# Minibinder variants against a YqgF/RNase H-like protein

The target is a YqgF/RNase H-like domain-containing protein from Actinomycetota.

Target sequence: MIVRSMLRGVRFGVDVGSVRIGVAKCDPDGMLATPLETIAAGQTAIPKIIDLIKEHAPIAVYVGNPLSLNGQVTQSTIEASEFALALVSAISSHPEIGEIEVRLIDERLSTVSAQRGLHEVGRTQKSSREVIDQAAAIIILEHALESEKRQGDFAGKEVVVEK

Starting binder: HESRFERQMILRAQVMQAFGDRQGGVRTADDLLALLKEIFAESGVRDDPVVFGSLVDKFSRYALDRYGAKDFRERLRQ

Predicted complex (target, then binder):
Amino acid sequence: MIVRSMLRGVRFGVDVGSVRIGVAKCDPDGMLATPLETIAAGQTAIPKIIDLIKEHAPIAVYVGNPLSLNGQVTQSTIEASEFALALVSAISSHPEIGEIEVRLIDERLSTVSAQRGLHEVGRTQKSSREVIDQAAAIIILEHALESEKRQGDFAGKEVVVEK
Amino acid sequence: HESRFERQMILRAQVMQAFGDRQGGVRTADDLLALLKEIFAESGVRDDPVVFGSLVDKFSRYALDRYGAKDFRERLRQ
């Protein structure tokens, strides 16, 4: 097995929810994940994440893949994969953006799966809700970074755009 | 009414947000230690042993890798 050098550059972690999308980023060495932004889901989400990509120039975007514990596709799974596909398409439409890996990160066996019961519409204060939304993105990114260290390459499953 | 797990997630994310916002001035392990002690005091994270232990582990690995600081865990726990 060829051990690759750890890639240097910012990575994003993304938690796709039906109402809000949490985004985290890491340092170029891939050591610490910190919150970046909470984005409204829907038509404006992809344009907004493209803006963040232009600002921070990540080498990879890791999108959480919220499969059930049995590995079954749920509505959340569909939303995450649709977001990832739309993101790949949007990146390819922006030639000024360099090469970026878009990968799905399996959320089973992580604390993120326990978070799927968190409130999408809660009575918490707005500032606390934004932090909750970003917390899942941090965990997704942390697991991806741990996988990178074990594998010596980008984590997760490559998002394939059909013909 | 938040669950204990939700409160722990918020606490962890608050610490990481404060670090992300303020890390630009960190150049040495001593700078990192001082900043983290301020953030831990401001957040009250020491009152949650699970979150505190997890963050001490994470920042100790970071400090070792970036600065070679082998005693950082003990210093941060103090």

Every structure and binding outcome here is a computed prediction, and none has been measured.

## Candidate 1

Q: The binder's loop residue E2 rests against target T124, while M16, in helix 1, grazes target L32, A33, T34, P35 and I138. In which direction does E2K+M16K push predicted binding?

A: Sharply downward, so the starting design remains the incumbent. No reliable binding pose emerges. Lysine probably suits the largely nonpolar patch facing position 16 poorly, though either mutation could contribute.

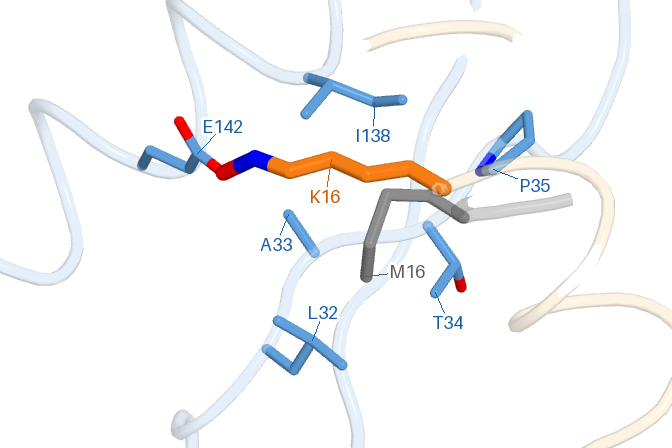
M16K near target L32, T34, I138 and E142, with the old side chain gray, the new one orange and target residues blue. Here and below, any dashes link polar atoms that lie close in one sampled model; a bond that most other predictions lack is treated as absent in the text.

## Candidate 2

Q: Binder M16 lightly touches target L32 through P35, plus I138. Rate M16E: is it predicted to help, hurt or be neutral?

A: It hurts, and the binder's placement becomes uncertain. The likely cost is stripping water from a charged group against a mostly hydrophobic surface.

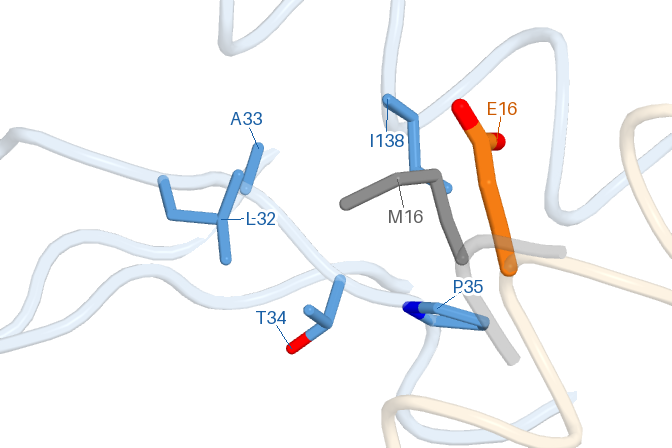
M16E beside target L32, T34, P35 and I138.

## Candidate 3

Q: In binder helix 1, E6 brushes target H119 and M16 skims the target patch around T34 and I138. Should E6Q+M16L be considered a predicted gain-of-binding variant?

A: Yes, and it becomes the incumbent. Q6 now contacts target I132, and L16 settles against target T34 and I138. Branched, nonpolar leucine may fit better, and removing the charge at position 6 may also help, but their contributions cannot be separated.

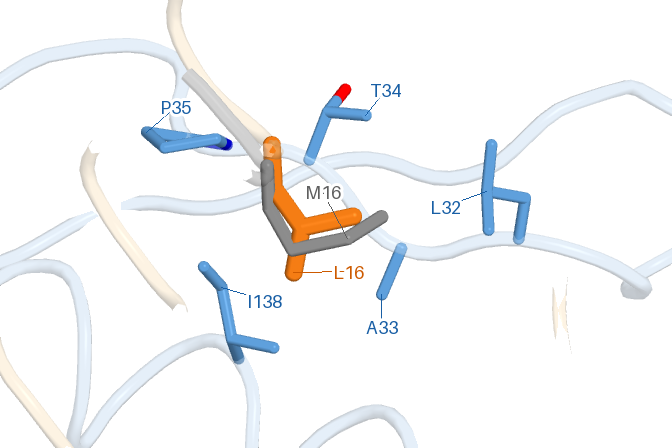
M16L beside target L32, T34, P35 and I138.

## Candidate 4

Q: Binder L16 lies against target T34 and I138. Which way does L16K move modelled binding?

A: Steeply downward, leaving no dependable pose. Lysine here is enough by itself to do the damage. With glutamate also unfavorable, the patch appears to reject charge of either sign.

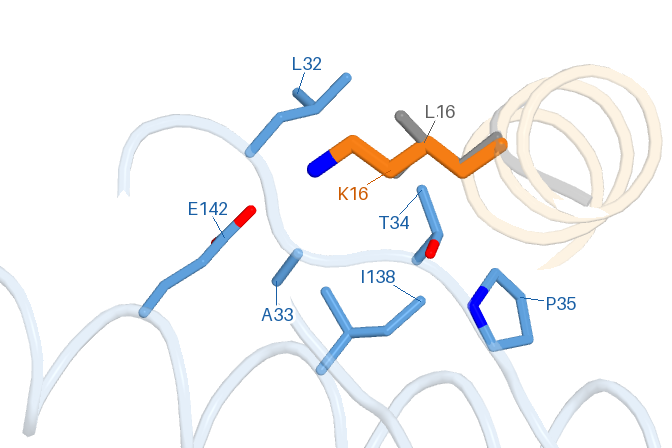
L16K near target L32, T34, I138 and E142.

## Candidate 5

Q: In binder helix 3, K58 and F59 both contact target L32, and K58 forms a salt bridge with target E142. Does K58Y+F59E help, hurt or leave predicted binding alone?

A: It hurts badly, and the complex cannot be modelled with confidence. Tyrosine cannot keep the salt bridge, and glutamate puts a charge where an aromatic ring met leucine. Either could explain the drop.

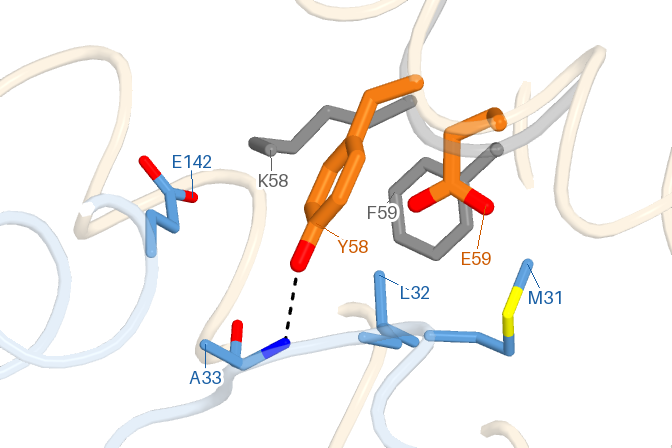
K58Y+F59E with target M31, L32, A33 and E142.

## Candidate 6

Q: Binder L16 meets target T34 and I138, while binder K58 touches target L32 and pairs with E142. Is L16Q+K58Y expected to gain binding?

A: No, it is predicted to lose a great deal, with no trustworthy pose. Polar glutamine may be a poor substitute for leucine even without a charge, although K58Y could share the blame.

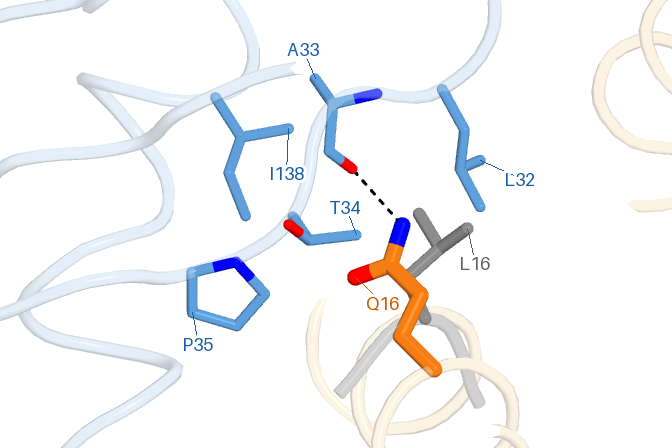
L16Q beside target L32, T34, P35 and I138.

## Candidate 7

Q: R61, in binder helix 3, makes only glancing contact with target M31. In which direction does R61A push computed binding?

A: Upward, so R61A joins E6Q+M16L in the incumbent. A61 still only grazes M31, while binder I10 and K58 lose their packing against target V131 and L32, respectively. These contacts do not explain the gain. One possibility is that helix-friendly alanine serves better than a long, little-used arginine.

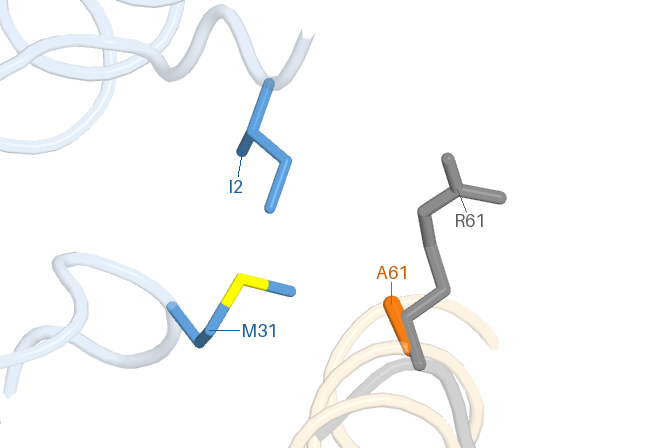
R61A with target I2 and M31.

## Candidate 8

Q: In binder helix 1, A13 sits against target A135 and Q17 against target P35. Rate the predicted effect of A13V+Q17I: helpful, harmful or neutral?

A: Very harmful. The binder adopts a different pose, in which I17 still meets P35 but V13 has no consistent partner. Valine may be too bulky for a close alanine-to-alanine fit, and isoleucine gives up glutamine's ability to form side-chain hydrogen bonds. Neither effect is isolated.

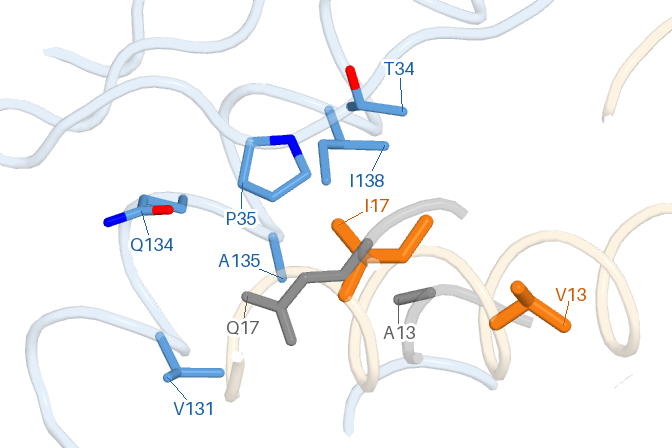
A13V+Q17I among target P35, V131, Q134 and A135.

## Candidate 9

Q: G20, in binder helix 1, is just within reach of target T34. Should G20L count as a gain in modelled binding?

A: No, it is a large loss. L20 merely brushes target T34 and P35, which does not account for the drop. The position may need glycine's small size or backbone freedom.

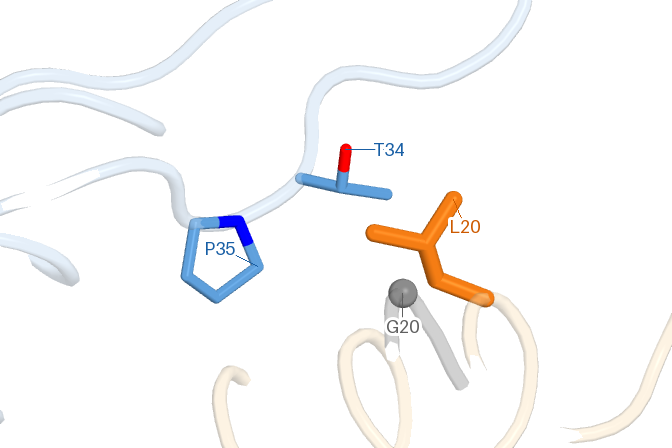
G20L next to target T34 and P35.

## Candidate 10

Q: In binder helix 3, F59 leans on target L32, and Y62 on target D27 and L32. Where does F59I+Y62S send predicted binding?

A: Far downward. I59 still contacts L32, while S62 touches target M31 and hydrogen-bonds to its backbone. Other contacts rearrange: binder F5 gains target L118, for example, and binder A13 loses target A135. The new interactions apparently cannot replace the aromatic cover over L32, though each ring's share is unknown.

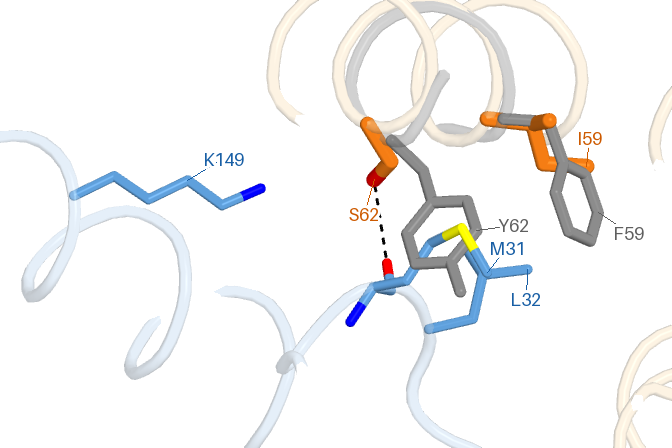
F59I+Y62S with target M31, L32 and K149, the old binder overlaid on the new pose.

## Candidate 11

Q: In the incumbent, binder K58 forms a salt bridge with target E146. Is K58R predicted to help, hurt or be neutral?

A: It is roughly neutral, so the incumbent keeps lysine. The pose shifts, and R58 lies against target E142 while bridging to both E142 and E146. Either positive side chain seems to suit these acids, and extra ion pairing may add little where water competes.

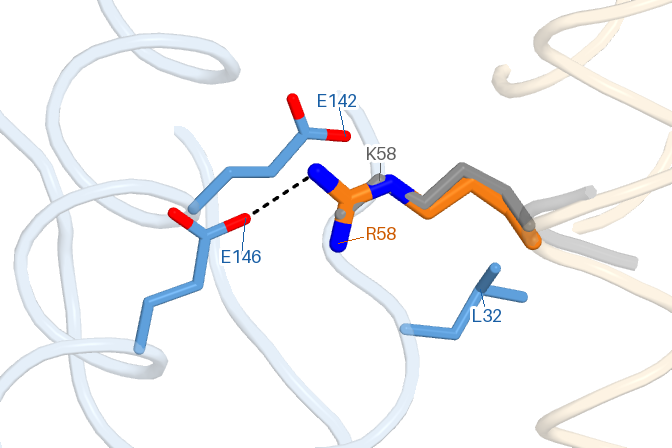
K58R with target L32, E142 and E146.

## Candidate 12

Q: In binder helix 1, F5 contacts target T111 and F19 contacts target L32. Should F5Y+F19P be considered a predicted gain-of-binding variant?

A: No, it loses heavily, and no convincing pose is found. Proline is the likelier culprit because it disrupts helical hydrogen bonding and removes a ring from L32, but tyrosine's added hydroxyl cannot be ruled out.

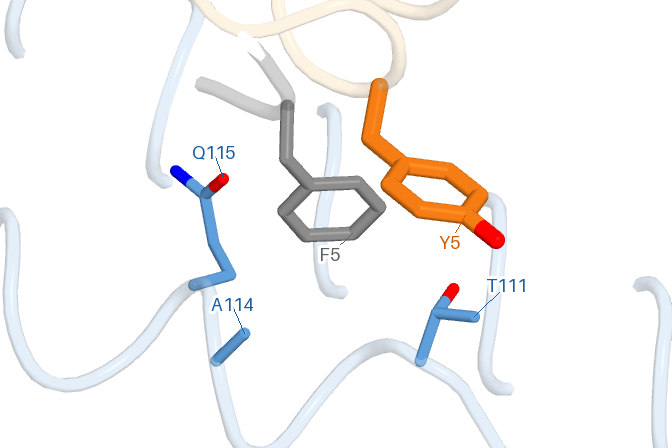
F5Y near target T111, A114 and Q115, the variant overlaid on the earlier design's pose.

## Candidate 13

Q: The binder's loop residue E2 now only skims target T124, while binder F5 rests on target T111. In which direction does E2L+F5E push modelled binding?

A: Upward, and both mutations enter the incumbent. L2 meets target V121, and E5 meets target A114. Binder M9 and I10 both gain contact with target L118, although M9 loses target A135. Better hydrophobic packing along this target helix plausibly explains the gain, with the credit belonging to the pair.

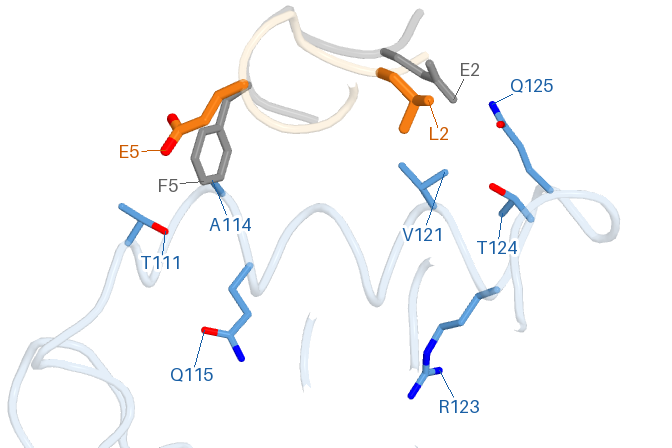
E2L+F5E with target T111, A114, V121 and T124.

## Candidate 14

Q: Binder F59 sits against target L32. Rate F59W for predicted binding: helps, hurts or neutral?

A: It hurts greatly. W59 retains L32, and binder K58 regains packing against it, so the contacts offer no clear explanation. The larger ring may fit awkwardly at the interface or among the binder's own helices.

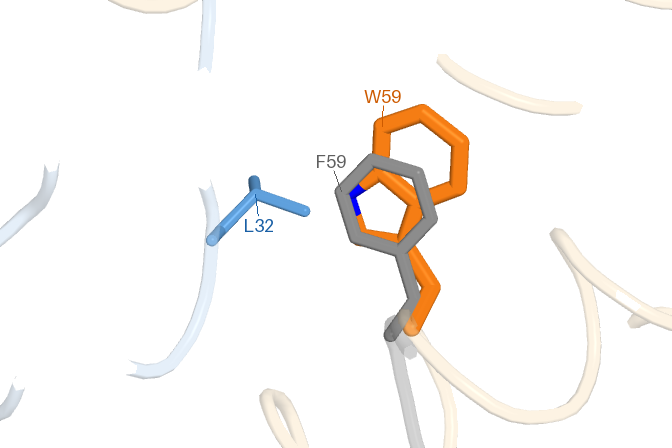
F59W beside target L32.

## Candidate 15

Q: Binder Q6 contacts target L118. D65, in binder helix 3, touches target D29 and M31, with its negative charge close to those of target D27 and D29. Is Q6L+D65N expected to gain binding?

A: No, predicted binding is about the same, and the incumbent stands. L6 lies against target G117 and L118, while N65 keeps M31 and removes the like-charge pairing. Both look chemically favorable, so the contacts leave the tie unexplained.

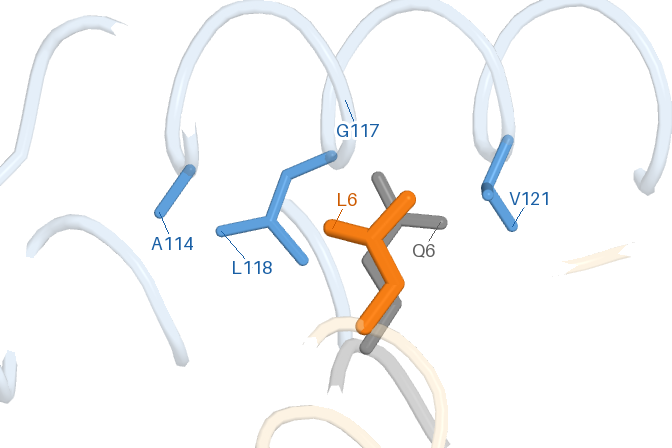
Q6L among target A114, G117, L118 and V121.

## Candidate 16

Q: Binder Q6 rests on target L118, while binder K58 now only brushes target M31, L32 and E142. Which way does Q6N+K58M move computed binding?

A: Strongly downward. N6 contacts target G117 instead of L118, and M58 packs against target L32 while binder L16 loses that contact. Asparagine may be too short, or methionine may disturb the packing around L32 while removing a useful charge.

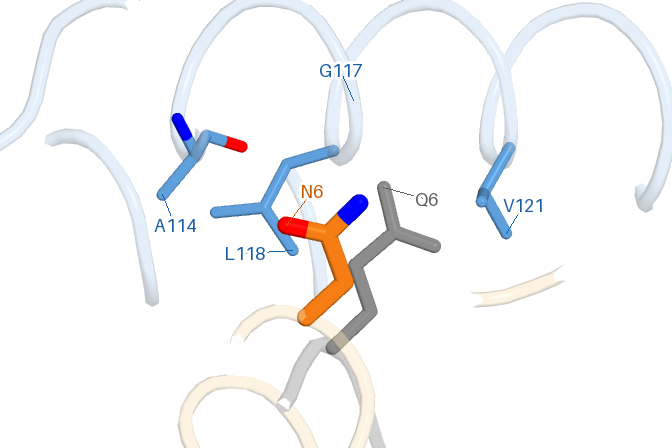
Q6N among target A114, G117, L118 and V121.

## The best design

Candidate 13 ranks highest, carrying E2L+F5E+E6Q+M16L+R61A. It is predicted to bind far better than the starting design, and its interface is modelled with confidence.

Final binder: HLSREQRQMILRAQVLQAFGDRQGGVRTADDLLALLKEIFAESGVRDDPVVFGSLVDKFSAYALDRYGAKDFRERLRQ

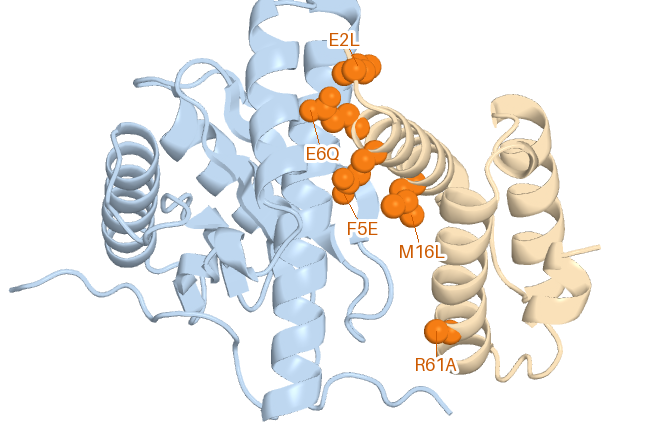
The whole final complex, with the target pale blue, the binder pale orange and side chains that differ from the start as orange spheres.

## What this target wants from a binder

The predictions favor a largely hydrophobic face along binder helix 1 and the preceding loop. Binder L2 meets target V121, M9 and I10 share target L118, and L16 contacts target L32 and I138. Position 16 gives the clearest lesson: keep it nonpolar and avoid either charge. Small residues appear preferable at binder position 20 and, less certainly, at 13, opposite target A135. Binder position 6 seems to accept glutamine or leucine, and position 5 need not be aromatic.

Polar contacts flank this face: binder R12 forms a salt bridge with target E142, and binder Q17 hydrogen-bonds to target Q134.

Around target L32, the predictions favor the binder's aromatic F19, F59 and Y62, with lysine or arginine at position 58 and alanine over arginine at 61. They argue directly against tryptophan at 59. On the weaker evidence of paired mutations, they also discourage proline at 19, removing the charge at 58, and replacing the rings at 59 and 62 with smaller or charged side chains.